Student: The target is an MBL fold metallo-hydrolase: MALPNGVYDLPIDVSLGDREMTLTPTAVETPRGLLLLDVGMPDGIDDLAGVLDGEGLDLDDTWAVVLTHQDIDHAGCLAAVVERTDAVVFAHEADAPYIEGEKELLKSSEERPMAIDPTSIDVRLTGGEAFATDAGPMEIIHTPGHTPGHVSCYFPEEELLITADALNAPEGELVGPREGATPEMETAWESVETIATHDIDHAVCFHGGYVEDGTERIEALLADR

The starting nanobody, numbered sequentially along its chain, is: EVQLVESGGGLVQPGRSLTLSCAASGFDIRYFSMTWYRQAPGKQRELVAFIIGEFTKYADSVKGRFTISRDNAKNSIYLQMNSLRPEDTALYYCAAFDLLAYLYPDELTYWGQGTQVTVSS

Predicted complex (target, then binder):
Amino acid sequence: MALPNGVYDLPIDVSLGDREMTLTPTAVETPRGLLLLDVGMPDGIDDLAGVLDGEGLDLDDTWAVVLTHQDIDHAGCLAAVVERTDAVVFAHEADAPYIEGEKELLKSSEERPMAIDPTSIDVRLTGGEAFATDAGPMEIIHTPGHTPGHVSCYFPEEELLITADALNAPEGELVGPREGATPEMETAWESVETIATHDIDHAVCFHGGYVEDGTERIEALLADR
Amino acid sequence: EVQLVESGGGLVQPGRSLTLSCAASGFDIRYFSMTWYRQAPGKQRELVAFIIGEFTKYADSVKGRFTISRDNAKNSIYLQMNSLRPEDTALYYCAAFDLLAYLYPDELTYWGQGTQVTVSS
Repeated sequence: MALPNGVYDLPIDVSLGDREMTLTPTAVETPRGLLLLDVGMPDGIDDLAGVLDGEGLDLDDTWAVVLTHQDIDHAGCLAAVVERTDAVVFAHEADAPYIEGEKELLKSSEERPMAIDPTSIDVRLTGGEAFATDAGPMEIIHTPGHTPGHVSCYFPEEELLITADALNAPEGELVGPREGATPEMETAWESVETIATHDIDHAVCFHGGYVEDGTERIEALLADR
Repeated sequence: EVQLVESGGGLVQPGRSLTLSCAASGFDIRYFSMTWYRQAPGKQRELVAFIIGEFTKYADSVKGRFTISRDNAKNSIYLQMNSLRPEDTALYYCAAFDLLAYLYPDELTYWGQGTQVTVSS
């Protein structure tokens, strides 16, 4: 099993001293050009452009960015991407005020200040929208808990889920919401219940990449929570 | 191996300028919140400014007079301090806070030892 034509996982390695991480935004080909699901770290636009180039894709073809949520590792270079591409920015209405700078990022604190360059949200999502893509419809699922406006993306014709942070795969298989990073764990598990109502054969996790786990694995996570 | 080394401090007259530098080694500053703090004798440490990507933020007391910047090629940050006042007298030091710390209980935080700035006649 592999990702469908027109959907690309974009692994970006981040080295934080003695810690190594991979962040995996997704690119989706559409009739109007590229659509990006998240953009990665602050000051990371060259890394994003580089992984796109490695797939034969051009960042300058981006017409849309869908931010799955406000966290700095997902939205970090959004302003730079918009400046370069003039892409239309989509995000869920509950996270939009944080991305636009009206509110400080949810997970920022006085002890650990975090911020992104404020960026206008052109279209505020509520969940249930669908985008036309070369891989068929891509449906927006509101999956709150990790942040209030967290969304995941679902391709019903491909049975593919782009989880963002609603689910993770640190060891190559799906696991539930990350407790230390999820302020509303009960809500996050309710979102996993919503996800489990879908027919899923495989997924891309922002933290963990592509996995061949689907609905059966997700139901097992719910039973074992 | 990991170091933050400040330089550029000194004694200056009120109204003059100084530039502080903080050179980092052992890690890539791109993935950190790079921050200047200061602490005057008998006072609590206070945040002066921080920079993340192109985003900058300043304490109210220094807005319009101080500018934080960074040079990724030199793995360094700077603090340009203009129109210095006696109340700016402090030990200035830089810190680096891990931008992904909210994902982990073990935070990566690095501190320099500081450089003294003294503003007096």

Tutor: Every structure and outcome here is a computer prediction, with no laboratory measurement behind it.

Student: What happens on swapping the binder's phenylalanine 97 to proline, in CDR3?

Tutor: The modelled interface improves, making this variant the current lead. Both side chains rest against the target's Arg112, so contacts don't explain the gain. Proline may favor a useful loop shape.

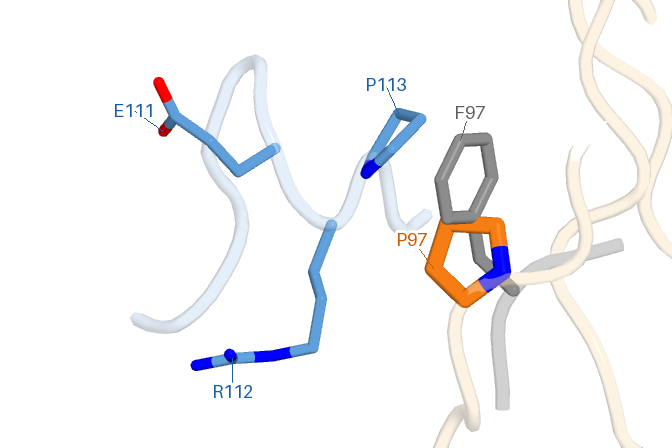
Phenylalanine 97 to proline, with the old side chain gray, the new one orange, and target Glu111, Arg112 and Pro113 blue. Throughout, dashed lines are the polar contacts of just the one model drawn; the text counts only contacts that most of the models share.

Student: And phenylalanine 50 to arginine in CDR2, with leucine 103 to lysine in CDR3?

Tutor: A predicted loss, so the lead stands. Lys103 forms salt bridges with target Asp71, Asp73 and Asp165, but position 50 loses target Ala115, and binder Ser33 and Tyr37 lose hydrogen bonds. The new charge pairs may not repay those losses and the cost of shedding water.

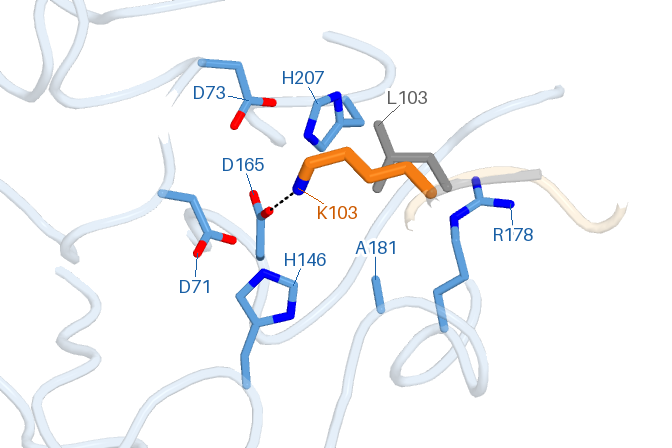
Leucine 103 to lysine, with target Asp71, Asp73, Asp165 and His207.

Student: What about serine 33 to valine in CDR1, plus glycine 53 to tyrosine in CDR2?

Tutor: The modelled interface deteriorates sharply. Ser33 hydrogen-bonds to the backbone of target Pro113, whereas valine, lacking a hydroxyl, only leans on that residue. Tyr53 adds bulk against target Asp43. Either swap could be responsible.

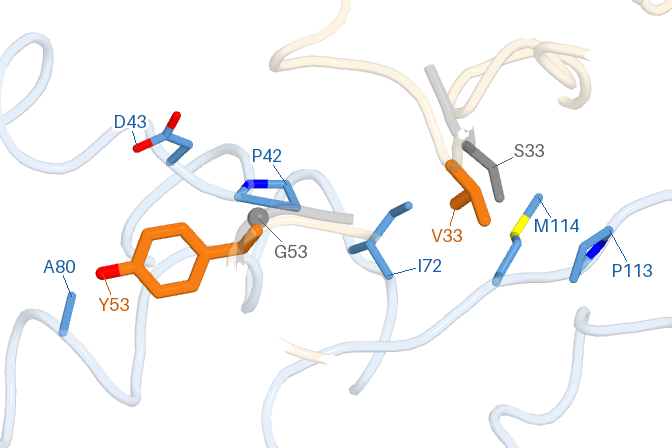
Serine 33 to valine and glycine 53 to tyrosine, with target Asp43 and Pro113.

Student: Tyrosine 31 to isoleucine in CDR1, and aspartate 106 to glutamate in CDR3?

Tutor: The pair is predicted to be harmless, but isn't kept. Ile31 gives up target Val14 while still covering the hydrophobic Leu16 and Met41, and Glu106 preserves the salt bridge to target Arg19.

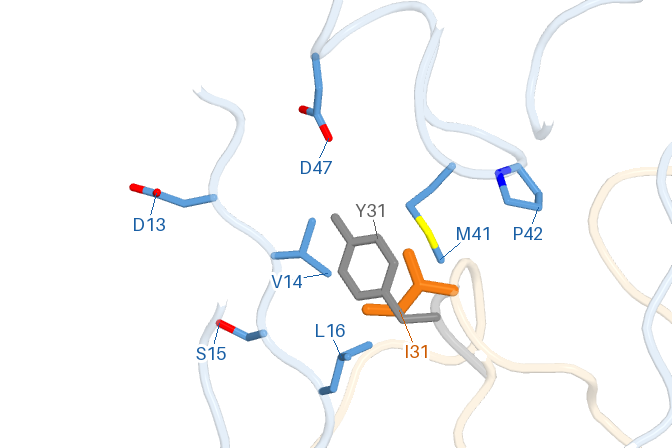
Tyrosine 31 to isoleucine, with target Val14, Leu16 and Met41.

Student: How do arginine 30 to glutamate and serine 33 to leucine fare, both in CDR1?

Tutor: They bring a large predicted loss. Arg30 lay against target Asp43, while Glu30 finds no stable partner, perhaps repelled by that acid. Leu33 trades serine's hydrogen bond for contact with target Pro113, Met114 and Ala115, and the binder shifts position.

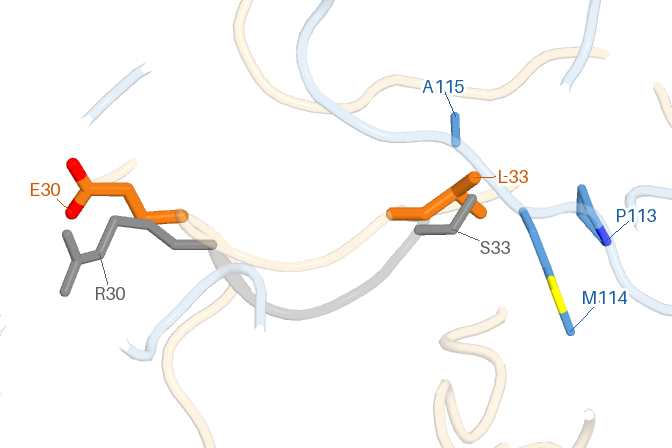
Arginine 30 to glutamate and serine 33 to leucine, with target Pro113, Met114 and Ala115, the old binder overlaid on the new pose.

Student: In CDR3, aspartate 98 to asparagine with tyrosine 102 to asparagine?

Tutor: The prediction hardly moves, and the lead is unchanged. Position 98 only grazes the target either way. The smaller Asn102 keeps target Ala181 but loses Lys107 and Met114, suggesting that those contacts matter little in this lead.

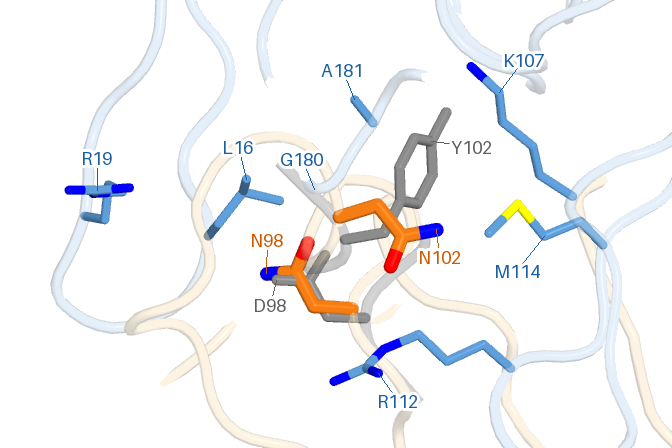
Aspartate 98 and tyrosine 102 each to asparagine, with target Lys107, Arg112, Met114 and Ala181.

Student: Tyrosine 104 to glycine and aspartate 106 to glycine, in the same loop?

Tutor: A predicted gain, and this variant becomes the current lead, retaining Pro97. Both positions let go of target Arg19, but binder Asp98 gains a salt bridge and a backbone hydrogen bond with target Arg112, and binder Leu100 reaches target Leu23. Binder Tyr102 also changes partners, so glycine's flexibility plausibly lets the loop settle differently.

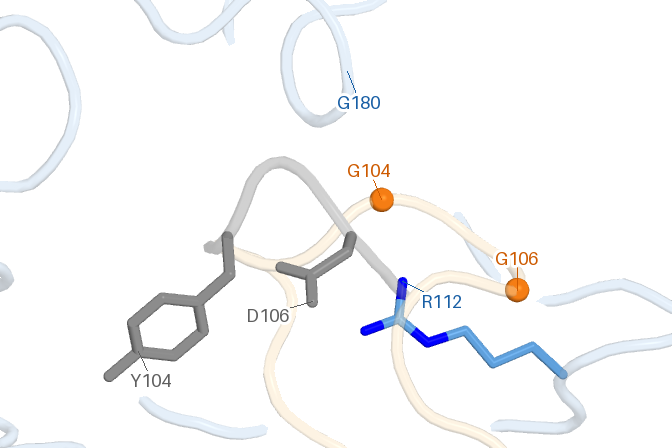
Tyrosine 104 and aspartate 106 each to glycine, with target Arg112 and Gly180, the old binder overlaid on the new pose.

Student: What does tyrosine 102 to leucine do by itself?

Tutor: It is predicted to be harmful. In this lead, Tyr102 lies against target Met21, Asn168, Arg178 and His207, with a backbone hydrogen bond to Arg178. Leucine meets only target Gly180 and Ala181, so this loop arrangement seems to need the larger ring.

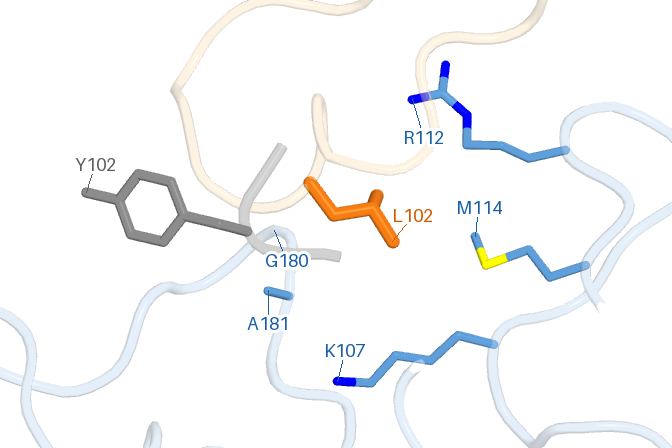
Tyrosine 102 to leucine, with target Gly180 and Ala181, the old binder overlaid on the new pose.

Student: And aspartate 98 to glutamate?

Tutor: The modelled interface holds level, and Asp98 stays. The longer acid keeps the salt bridge to target Arg112 without the backbone hydrogen bond, while binder Pro105 gains contact with that arginine. Either acid appears to serve.

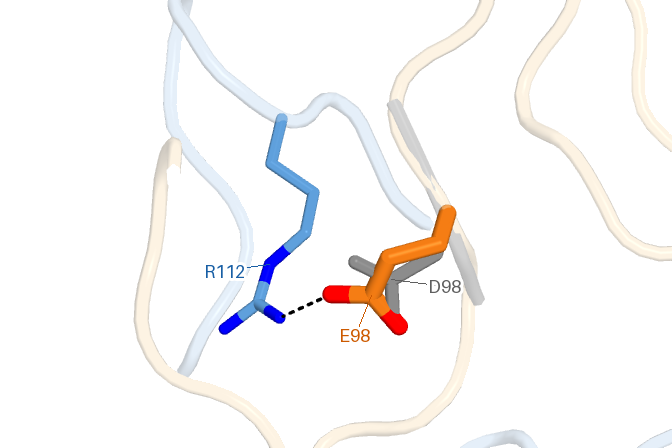
Aspartate 98 to glutamate, with target Arg112.

Student: Back in CDR1, glycine 26 to asparagine with serine 33 to proline?

Tutor: That is predicted to be very harmful. Position 26 just brushes target Gly17 either way. Pro33 touches target Pro113 and Met114 but cannot donate serine's hydrogen bond. Valine and leucine lost that bond too, making it a likely cause, though each came with another swap.

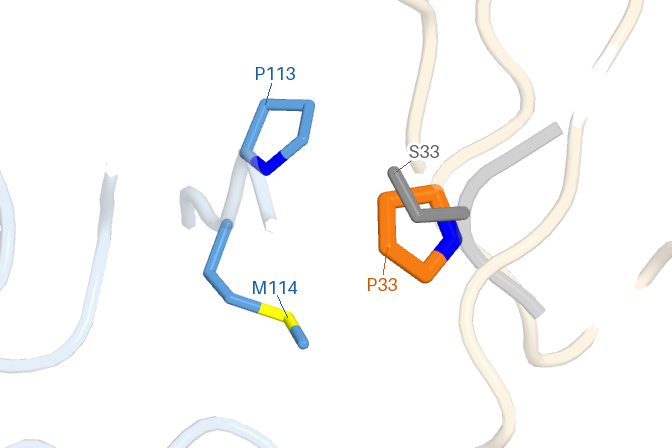
Serine 33 to proline, with target Pro113 and Met114.

Student: Leucine 103 to isoleucine and tyrosine 110 to tryptophan, in CDR3?

Tutor: The modelled interface deteriorates. Leu103 touched target Met21 and made a backbone hydrogen bond to target Arg112; isoleucine, branching nearer the backbone, does neither. Trp110 loses tyrosine's hydrogen bond to the backbone of target Leu16. The two effects can't be separated.

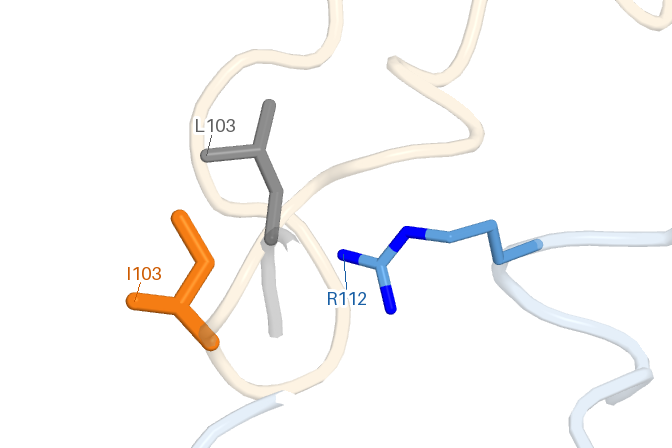
Leucine 103 to isoleucine, with target Arg112, the old binder overlaid on the new pose.

Student: What of proline 97 to methionine with tyrosine 102 to glycine?

Tutor: The result is a predicted loss. Met97 still meets target Arg112, but Gly102 abandons the ring's contacts and merely skims target Gly180 and Ala181. Binder Leu100 and Leu103 also lose backbone hydrogen bonds to target Arg112, suggesting a wider disturbance of the loop.

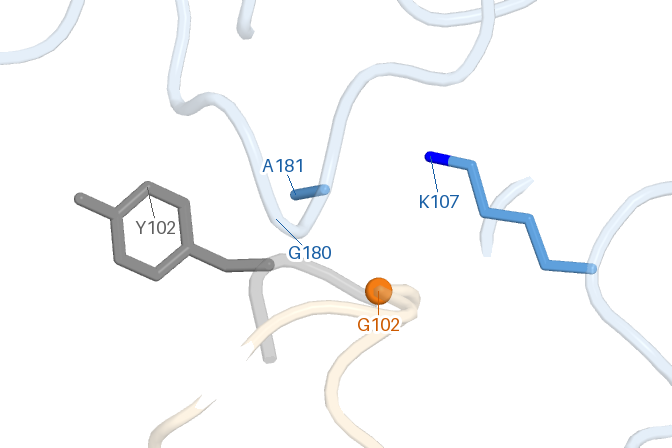
Tyrosine 102 to glycine, with target Lys107, Gly180 and Ala181, the old binder overlaid on the new pose.

Student: Leucine 100 to isoleucine and alanine 101 to proline, also in CDR3?

Tutor: Together they are predicted to be helpful, and both join the current lead. Ile100 loses target Leu23 but keeps Leu16, Met21 and Met41. Where Ala101 touched only target Asp71, proline also reaches Ile72, Lys107 and Met114. Its ring may fill space and stiffen the loop, though neither swap is seen alone.

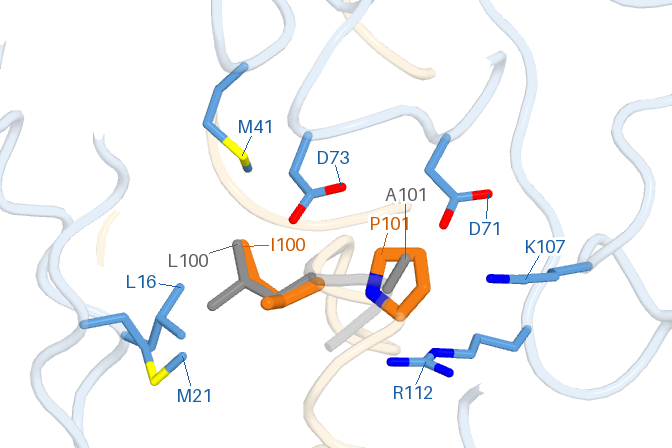
Leucine 100 to isoleucine and alanine 101 to proline, with target Leu16, Met21, Met41, Asp71 and Lys107.

Student: How about tyrosine 31 to phenylalanine?

Tutor: It is predicted to be neutral, so Tyr31 stays. The ring still rests on target Val14 and Met41, while contact with Leu16 and the hydrogen bond to target Asp47 disappear. The hydroxyl seems dispensable.

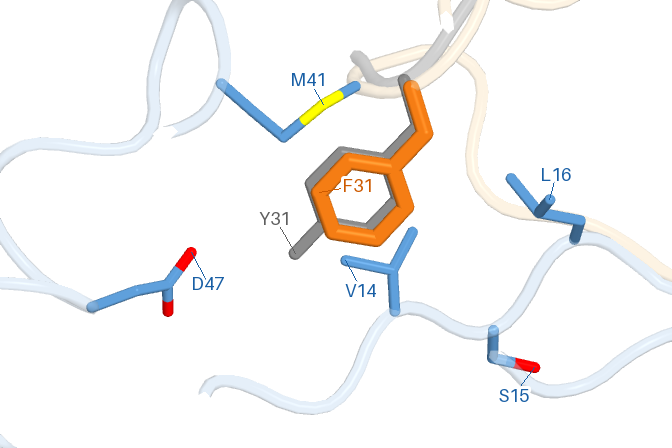
Tyrosine 31 to phenylalanine, with target Val14, Leu16, Met41 and Asp47.

Student: And arginine 30 to lysine with threonine 35 to tyrosine, in CDR1?

Tutor: The modelled interface deteriorates badly. Lys30 adds a salt bridge to target Asp47, and Tyr35 hydrogen-bonds to the backbone of target Pro113, which threonine scarcely reached. But the binder moves, and its Ser33 loses hold of that proline. The bulky tyrosine may displace it, although lysine could contribute.

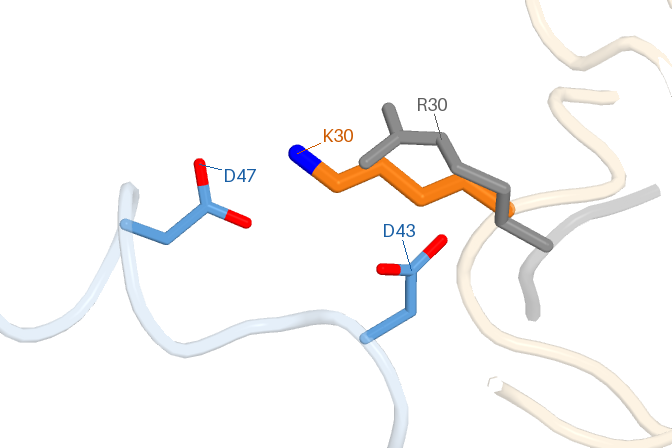
Arginine 30 to lysine, with target Asp43 and Asp47.

Student: Which variant ranks best overall?

Tutor: The one carrying Pro97, Ile100, Pro101, Gly104 and Gly106, a large predicted gain over the start: EVQLVESGGGLVQPGRSLTLSCAASGFDIRYFSMTWYRQAPGKQRELVAFIIGEFTKYADSVKGRFTISRDNAKNSIYLQMNSLRPEDTALYYCAAPDLIPYLGPGELTYWGQGTQVTVSS

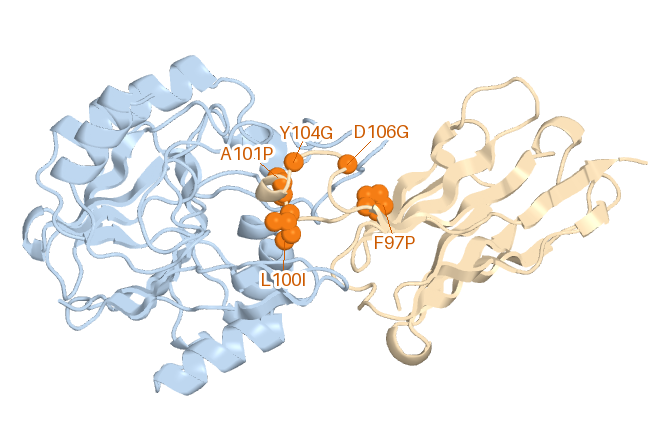
The final complex, target pale blue and binder pale orange, with side chains that differ from the start as orange spheres.

Student: So what does this target want from a binder?

Tutor: The predictions favor hydrophobic side chains at binder positions 31 and 100, covering target Leu16 and Met41, and a small hydrogen-bond donor, serine, at 33, facing target Pro113. In CDR3 they favor prolines at 97 and 101 with glycines at 104 and 106. In that setting, an acid at 98 pairs with target Arg112, and tyrosine at 102 lies against target Arg178 and His207.

They disfavor shrinking Tyr102 in that arrangement. Judging from paired swaps, they also disfavor replacing binder Ser33 or Leu103, or adding bulk at 35. Extra salt bridges bring no predicted gain in the variants that lose Ser33's hydrogen bond.